Recognition of an LSM domain protein by a nanobody

The target is an LSM domain protein, and the sequence used may represent just one domain of it. The binding site lies mostly on beta strands, which offer backbone hydrogen bonds and hydrophobic side chains among charged residues, many of them acidic.

Target sequence: MTYDEVKRFLHKKIIVTDIDGNRIKGIFTNTVSEYDTSSGKEEIELDAGKVFYGIPLDEIKDIIEIK

Starting binder, a 126-residue nanobody: QVQLQESGGGLVAAGGSLRLSCAASGNIADMYIVGWYRQAPGKERELVASIHHSGITAYADSVKGRFTISRDNAKNTVYLAMASLKPEDTAVYYCAAGENSSSEFLPPSEEEYDYWGQGTQVTVSS

Co-folded model of the target and the binder:
Amino acid sequence: MTYDEVKRFLHKKIIVTDIDGNRIKGIFTNTVSEYDTSSGKEEIELDAGKVFYGIPLDEIKDIIEIK
Amino acid sequence: QVQLQESGGGLVAAGGSLRLSCAASGNIADMYIVGWYRQAPGKERELVASIHHSGITAYADSVKGRFTISRDNAKNTVYLAMASLKPEDTAVYYCAAGENSSSEFLPPSEEEYDYWGQGTQVTVSS
Repeated sequence: MTYDEVKRFLHKKIIVTDIDGNRIKGIFTNTVSEYDTSSGKEEIELDAGKVFYGIPLDEIKDIIEIK
Repeated sequence: QVQLQESGGGLVAAGGSLRLSCAASGNIADMYIVGWYRQAPGKERELVASIHHSGITAYADSVKGRFTISRDNAKNTVYLAMASLKPEDTAVYYCAAGENSSSEFLPPSEEEYDYWGQGTQVTVSS
């Protein structure tokens, strides 16, 4: 996905489906520029409580908002 | 069979930096998941960071913003860059790798890691 496609989910509780079908649940807390990521790609950050995820935008297939 | 060997541990002052390395005998690029765990004396072993074969990363909230996991497939090695170290980071650090996924949701549980290193000691002095 692109930044323009994901930005409306900022600060929302979401489920991310990646391109392999894996699902990641958390709060979309931030975007991280390609210069600040180990992947070298723009990523989103998800807060899942005990862990935080960094997900490259090009690995995201779909996002749904959950309550 | 994959064998994992950690290196780069040691004694460092608080606020300092270390880089841990995990060298693999097998092809690290074929692993579904690679991660770093740590265990302090009298505590349960905990996830520090993991990297999925797709490049998705996970970090414990206690290390977020200070630690970075990466892999170098050409050197068949996974790294943990540790910055702004605190005395509470003192532990034995273990590299672990898993060949297969069994979960619809990430992160995988500790039992999904098939291979474990011997561990490397990190000691952060105040």

Residues are numbered sequentially along each chain, without an antibody numbering scheme. All structures and binding effects here are computed rather than measured, and may be mistaken.

At the outset, the binder's CDR2 and adjoining framework form backbone hydrogen bonds with target Gly54, Phe52 and Lys50, while CDR3 pairs with the backbone of target Arg23. Each round changes residues of the incumbent, the best binder design so far.

Round 1 puts tyrosine in place of Thr57, whose backbone bonds to target Gly54. With this change, the target is predicted to find the binder an essentially unchanged partner, and the incumbent stays. The tyrosine keeps that bond, rests against target Ser38 and Ser39, and bonds to the latter's backbone, apparently to little effect.

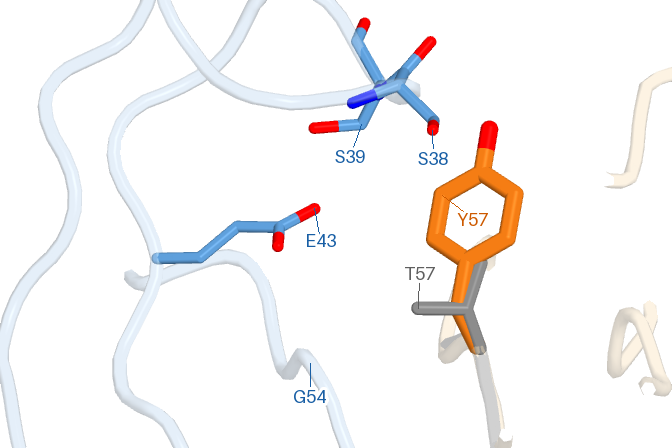
Tyrosine in place of Thr57 near target Ser38, Ser39, Glu43 and Gly54, with the old side chain gray, the new one orange and target residues blue. The close-ups each come from a single predicted structure, whose polar contacts are dashed; the text follows the consensus of the predictions, so the two can differ.

Round 2 puts methionine in place of His53 and threonine in place of Ser54. Both original residues graze target Asp20, and the serine also brushes target Asp18 and Glu59. The variant seems, as modelled, to bind about as strongly as the incumbent and is not kept. Threonine retains the light contacts, methionine finds no lasting partner, and binder Tyr32 loses its hydrogen bond to target Asn22, suggesting that this bond matters little.

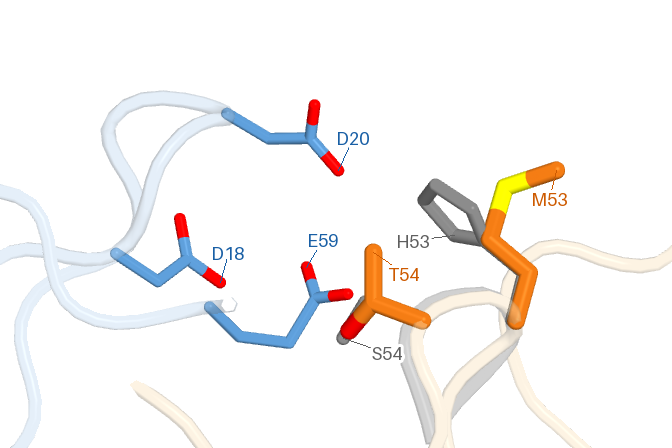
Methionine in place of His53 and threonine in place of Ser54, near target Asp18, Asp20 and Glu59.

Round 3 puts proline in place of Tyr32, which bonds to target Asn22, and glutamate in place of Ile56, which lies against target Asp18 and Ile55. The variant is expected to bind far less tightly and is dropped. No reliable model of the complex emerges. Glutamate may be repelled by target Asp18, or proline may distort CDR1, but the effects cannot be separated.

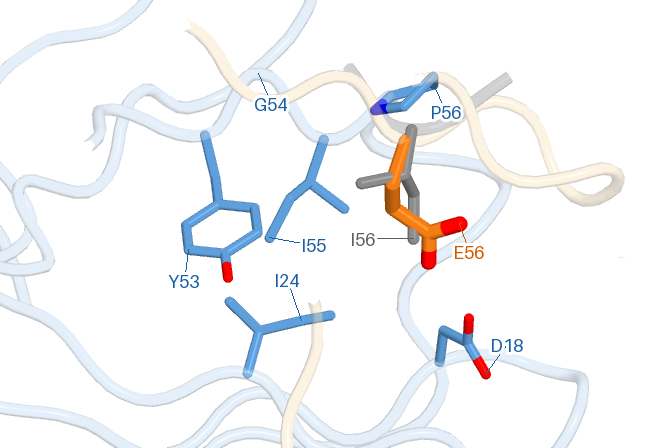
Glutamate in place of Ile56, near target Asp18, Ile24 and Ile55.

Round 4 puts phenylalanine in place of Tyr32, the partner of target Asn22. Introduced alone, this change conserves predicted affinity and is not adopted. The ring, lacking a hydroxyl, makes no persistent contact, so the hydrogen bond again looks dispensable.

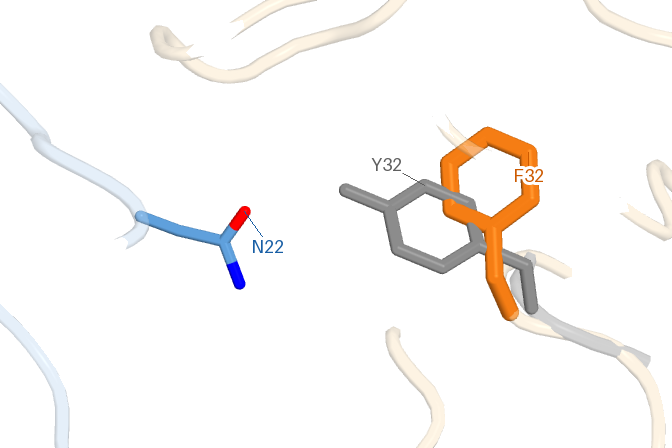
Phenylalanine in place of Tyr32, near target Asn22.

Round 5 puts aspartate in place of Thr57, the backbone partner of target Gly54. If this change is made, the target is predicted to find the binder a looser partner, so threonine stays. The binding geometry is uncertain. Since tyrosine is tolerated here, the likely difficulty is negative charge near target Glu43, or aspartate's poor fit to a strand conformation.

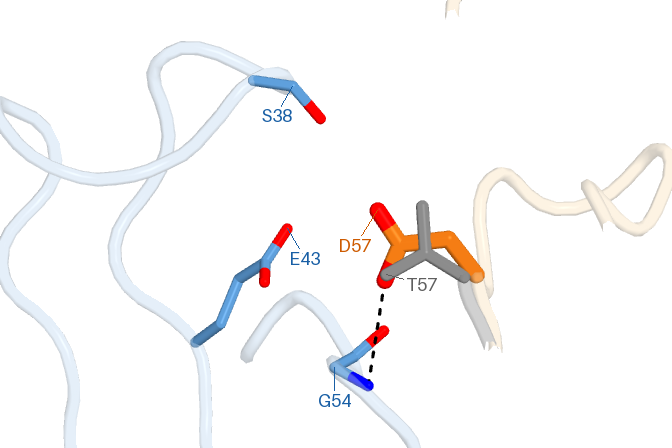
Aspartate in place of Thr57, near target Ser38, Glu43 and Gly54.

Round 6 puts tyrosine in place of Ala58, which sits against target Tyr53. In the prediction, the variant seems to bind far less strongly than the incumbent, and it is discarded. It cannot be placed on the target with confidence. The closely paired backbones probably leave room for a methyl group but not a ring.

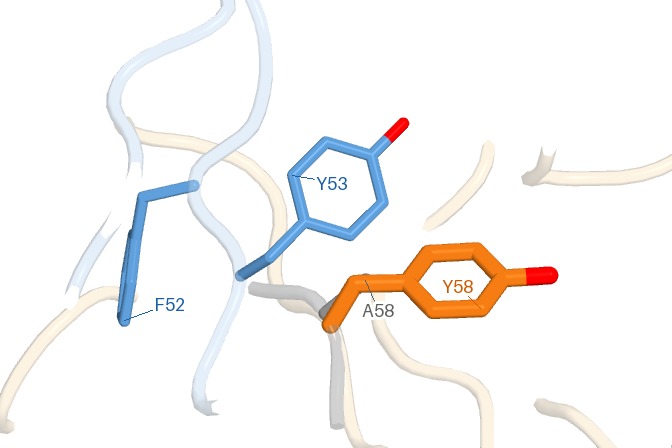
Tyrosine in place of Ala58, near target Phe52 and Tyr53.

Round 7 puts arginine in place of Gly55, which skims target Gly54 and Pro56, and serine in place of Phe105, which leans on target Arg23. The variant is expected to bind about as well as the incumbent, which stays. Arginine forms salt bridges with target Asp58 and Glu59 but approaches the target's like-charged Lys41. Serine holds no contact, and target Arg23 loses its salt bridge to binder Glu104 and its backbone bond to binder Leu106. Gains and losses may cancel.

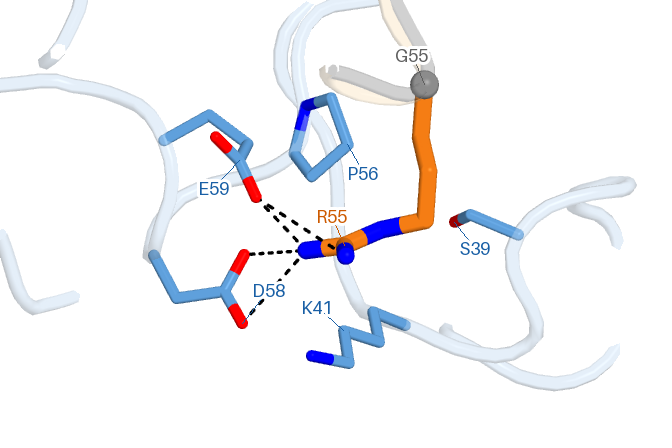
Arginine in place of Gly55, near target Lys41, Asp58 and Glu59.

Round 8 puts tryptophan in place of Phe105, whose ring meets target Arg23. The change improves predicted affinity, and the variant becomes the incumbent. Tryptophan keeps that contact and also reaches target Ile15 and Ile24, so its larger ring probably buries more hydrophobic surface.

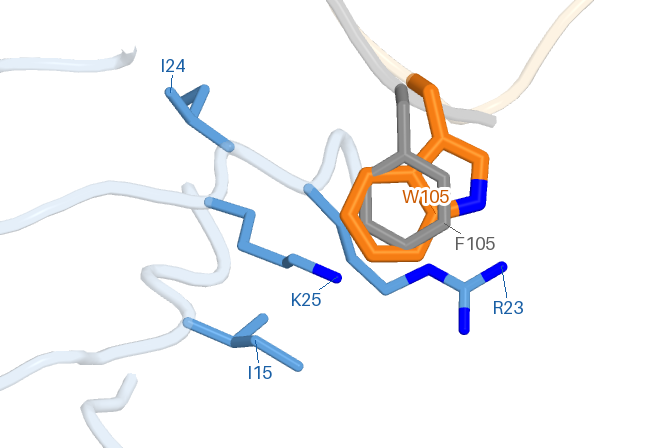
Tryptophan in place of Phe105, near target Ile15, Arg23, Ile24 and Lys25.

Round 9 puts tryptophan in place of Ala58, the neighbor of target Tyr53. With this change, the target is predicted to find the binder a far looser partner, and alanine stays. No dependable complex is obtained, and crowding is the likely cause, as with tyrosine.

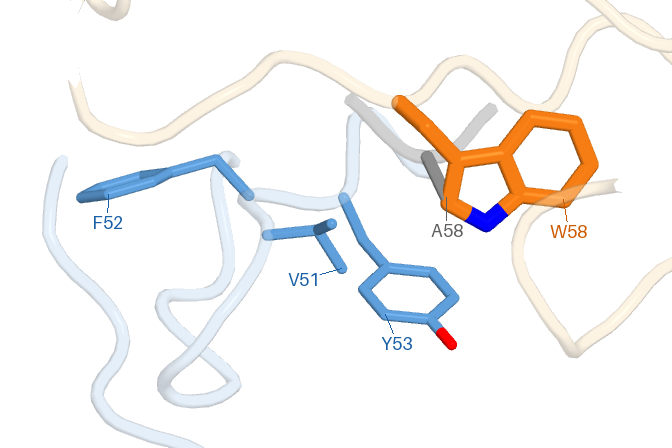
Tryptophan in place of Ala58, near target Val51, Phe52 and Tyr53.

Round 10 puts serine in place of His53, which grazes target Asp20, and phenylalanine in place of Ile56, now nestled against target Asp18, Ile24 and Ile55. The modelled variant seems to bind far less strongly and is dropped. Its contacts cannot be assigned reliably. The ring may be too bulky for the space isoleucine fills, although serine could share the blame.

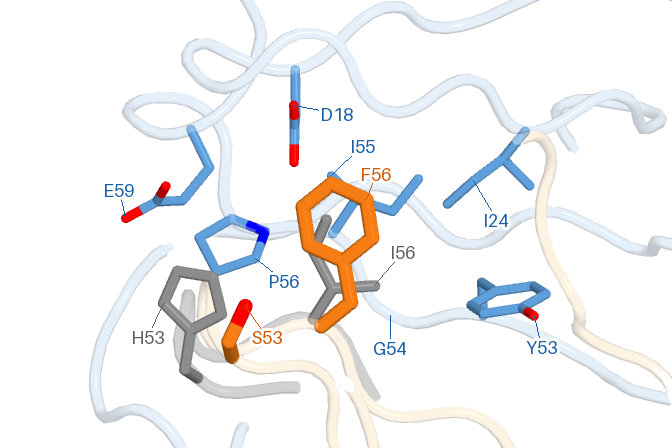
Serine in place of His53 and phenylalanine in place of Ile56, near target Asp18, Ile24, Ile55 and Glu59.

Round 11 puts aspartate in place of Pro107, which rests on target Tyr53. The variant is expected to bind more tightly and becomes the incumbent. Aspartate has no stable contact with the target, and binder Leu106 ceases to lie against target Asn22, so the contacts do not explain the gain.

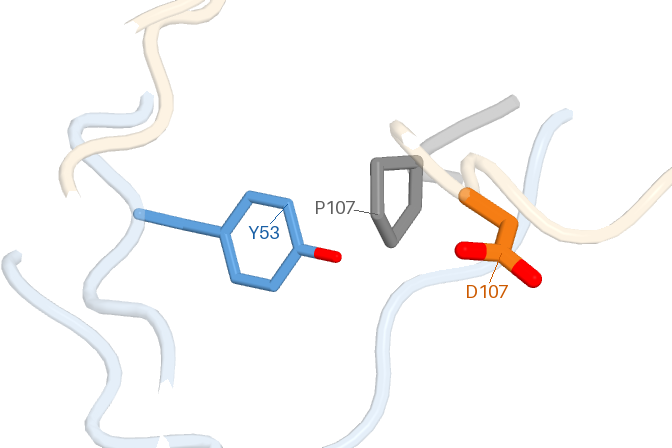
Aspartate in place of Pro107, near target Tyr53.

Round 12 puts threonine in place of Ser54, which lightly touches target Asp18 and Glu59. Introduced by itself, the change conserves computed affinity and is not kept. Threonine makes fuller contact with target Glu59, but one extra methyl group seems to add little.

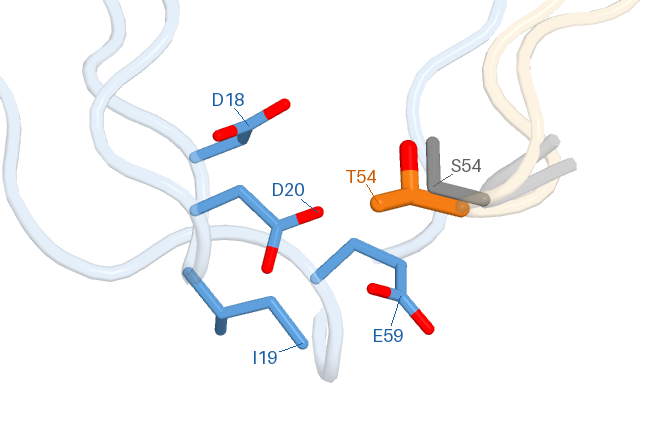
Threonine in place of Ser54, near target Asp18, Ile19, Asp20 and Glu59.

Round 13 puts proline in place of Glu104, which holds target Arg23 through a backbone bond, close packing and a salt bridge. If proline is introduced, the target is predicted to find the binder much the same partner, and the incumbent stays. Only the backbone bond survives. Either the side chain contributes little or proline's rigidity compensates for its loss.

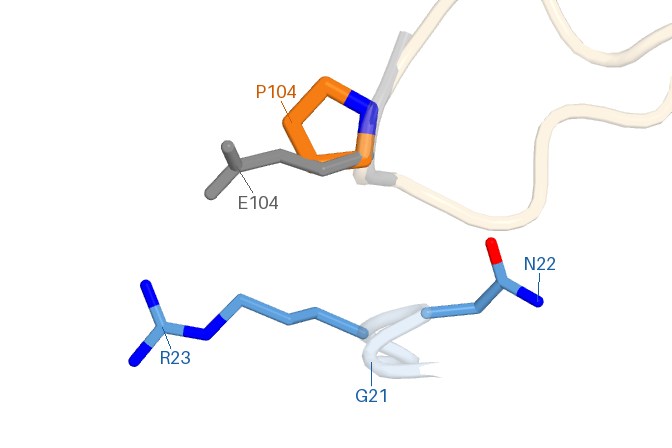
Proline in place of Glu104, near target Gly21, Asn22 and Arg23.

Round 14 puts proline in place of Ser101, a CDR3 residue with no regular partner on the target. As modelled, the variant seems to bind about as strongly as the incumbent and is set aside. Binder His52 gains a hydrogen bond to target Asn22, but the proline stays clear of the interface, which probably explains the tolerance.

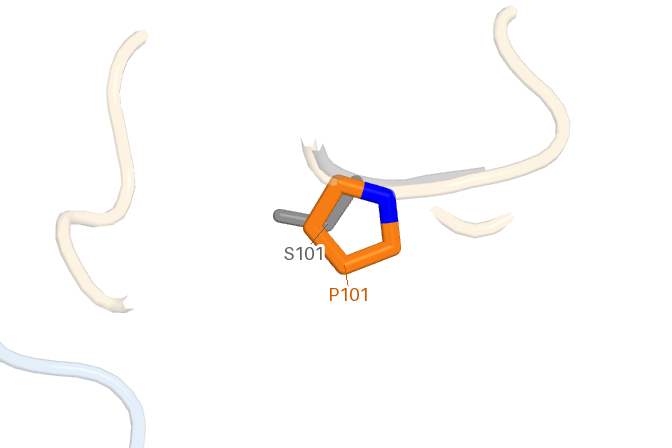
Proline in place of Ser101, with no target residue close enough to draw.

Round 15 puts phenylalanine in place of both Tyr32 and His52. At this stage each only brushes target Asn22, with the histidine also grazing target Asp18. The variant is expected to bind far more tightly and becomes the incumbent. The new contacts are slight, binder Phe32 with target Asn22 and binder Phe52 with target Tyr53. Binder Leu106 regains its contact with target Asn22, while binder Ile56 loses target Asp18. These shifts hardly explain so large a gain, though the rings may help organize the binder's loops. The neutral result of round 4 points toward position 52 or the combination, but neither change is isolated in this background.

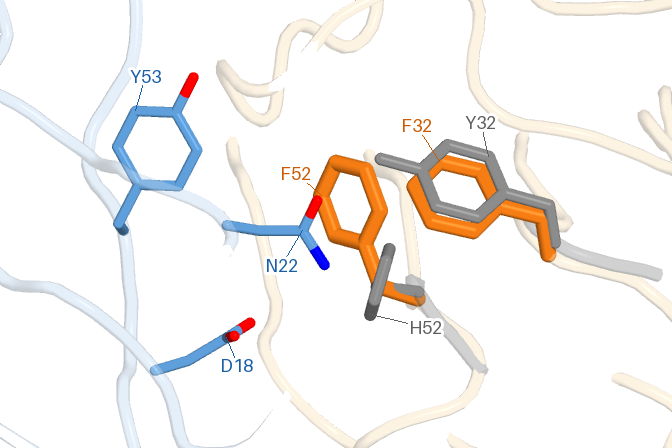
Phenylalanine in place of both Tyr32 and His52, near target Asp18, Asn22 and Tyr53.

Round 16 puts tyrosine in place of Thr57, still bonded to target Gly54, and phenylalanine in place of Asp107, which now skims target Tyr53. Together the changes compromise predicted affinity, and neither is kept. Tyrosine preserves the backbone bond, lies against target Glu43 and Gly54, and hydrogen-bonds to that glutamate, while phenylalanine only grazes target Tyr53. Binder Ile56 gains contact with target Glu59, but binder Ile69 loses its backbone bond to target Ser38. Because the tyrosine alone is neutral in round 1, the loss of aspartate is the likelier cause, though unproven.

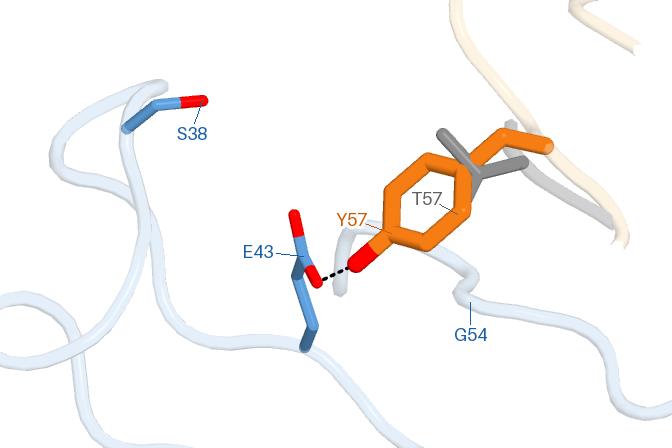
Tyrosine in place of Thr57, near target Ser38, Glu43 and Gly54.

Round 17 puts asparagine in place of His53, now hydrogen-bonded to target Asp20, and proline in place of Glu104, which has its backbone bond and salt bridge to target Arg23. With both changes, the target is predicted to find the binder an essentially unchanged partner, and the incumbent stays. Of these contacts only the backbone bond remains, suggesting that the two side-chain interactions are worth little, perhaps because water competes for them.

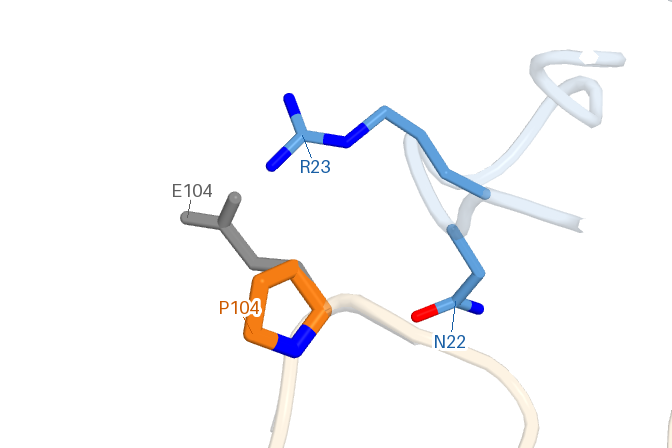
Proline in place of Glu104, near target Asn22 and Arg23.

Round 18 puts leucine in place of Ser54, now against target Glu59, and valine in place of Ile56, which contacts target Ile24 and Ile55. The modelled variant seems to bind about as strongly as the incumbent and is not adopted. Leucine spreads over target Asp18, Ile19, Asp20 and Glu59, while valine retains both isoleucine partners. Covering a mostly acidic patch with hydrocarbon probably earns little.

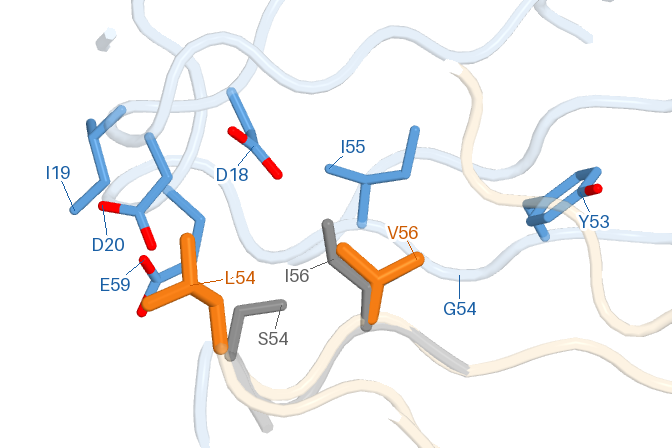
Leucine in place of Ser54 and valine in place of Ile56, near target Asp18, Ile19, Asp20, Ile55 and Glu59.

The best design overall comes from round 15 and is predicted to bind far more tightly than the starting nanobody. It carries phenylalanine in place of Tyr32 and His52, tryptophan in place of Phe105, and aspartate in place of Pro107.

Final sequence: QVQLQESGGGLVAAGGSLRLSCAASGNIADMFIVGWYRQAPGKERELVASIFHSGITAYADSVKGRFTISRDNAKNTVYLAMASLKPEDTAVYYCAAGENSSSEWLDPSEEEYDYWGQGTQVTVSS

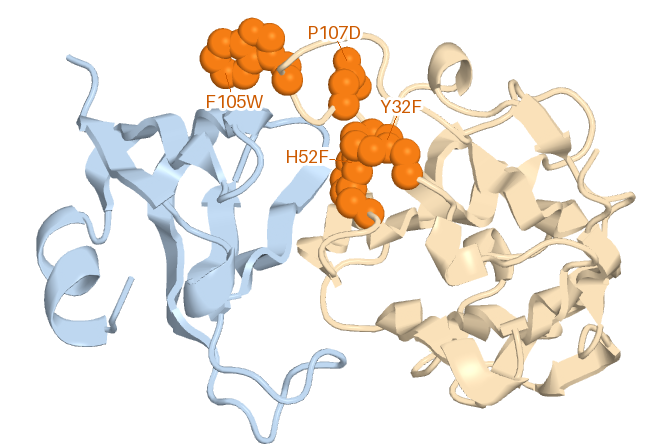
The final complex, with the target pale blue, the binder pale orange and the side chains that differ from the start as orange spheres.

The predictions favor a binder that meets this target backbone to backbone. Binder Thr57, Tyr59 and Asp61 pair with target Gly54, Phe52 and Lys50, and binder Glu104 and Leu106 pair with target Arg23. A salt bridge from binder Lys64 to target Glu45 and a backbone bond from binder Ile69 to target Ser38 also persist, though neither is tested directly.

On this frame, the predictions favor a large aromatic side chain at binder position 105, reaching target Ile15, Arg23 and Ile24, along with a branched aliphatic one at binder position 56 and a small one at 58. They also favor the binder's phenylalanine pair at 32 and 52 and its aspartate at 107, for reasons the contacts leave open. They count against large rings at 58 and aspartate at 57 and, less certainly because the changes come in pairs, against glutamate or phenylalanine at 56, proline at 32 and phenylalanine at 107. Binder positions 53, 54, 101 and 104 accept substitutions with little predicted effect, and added contacts alone are no assurance of tighter predicted binding.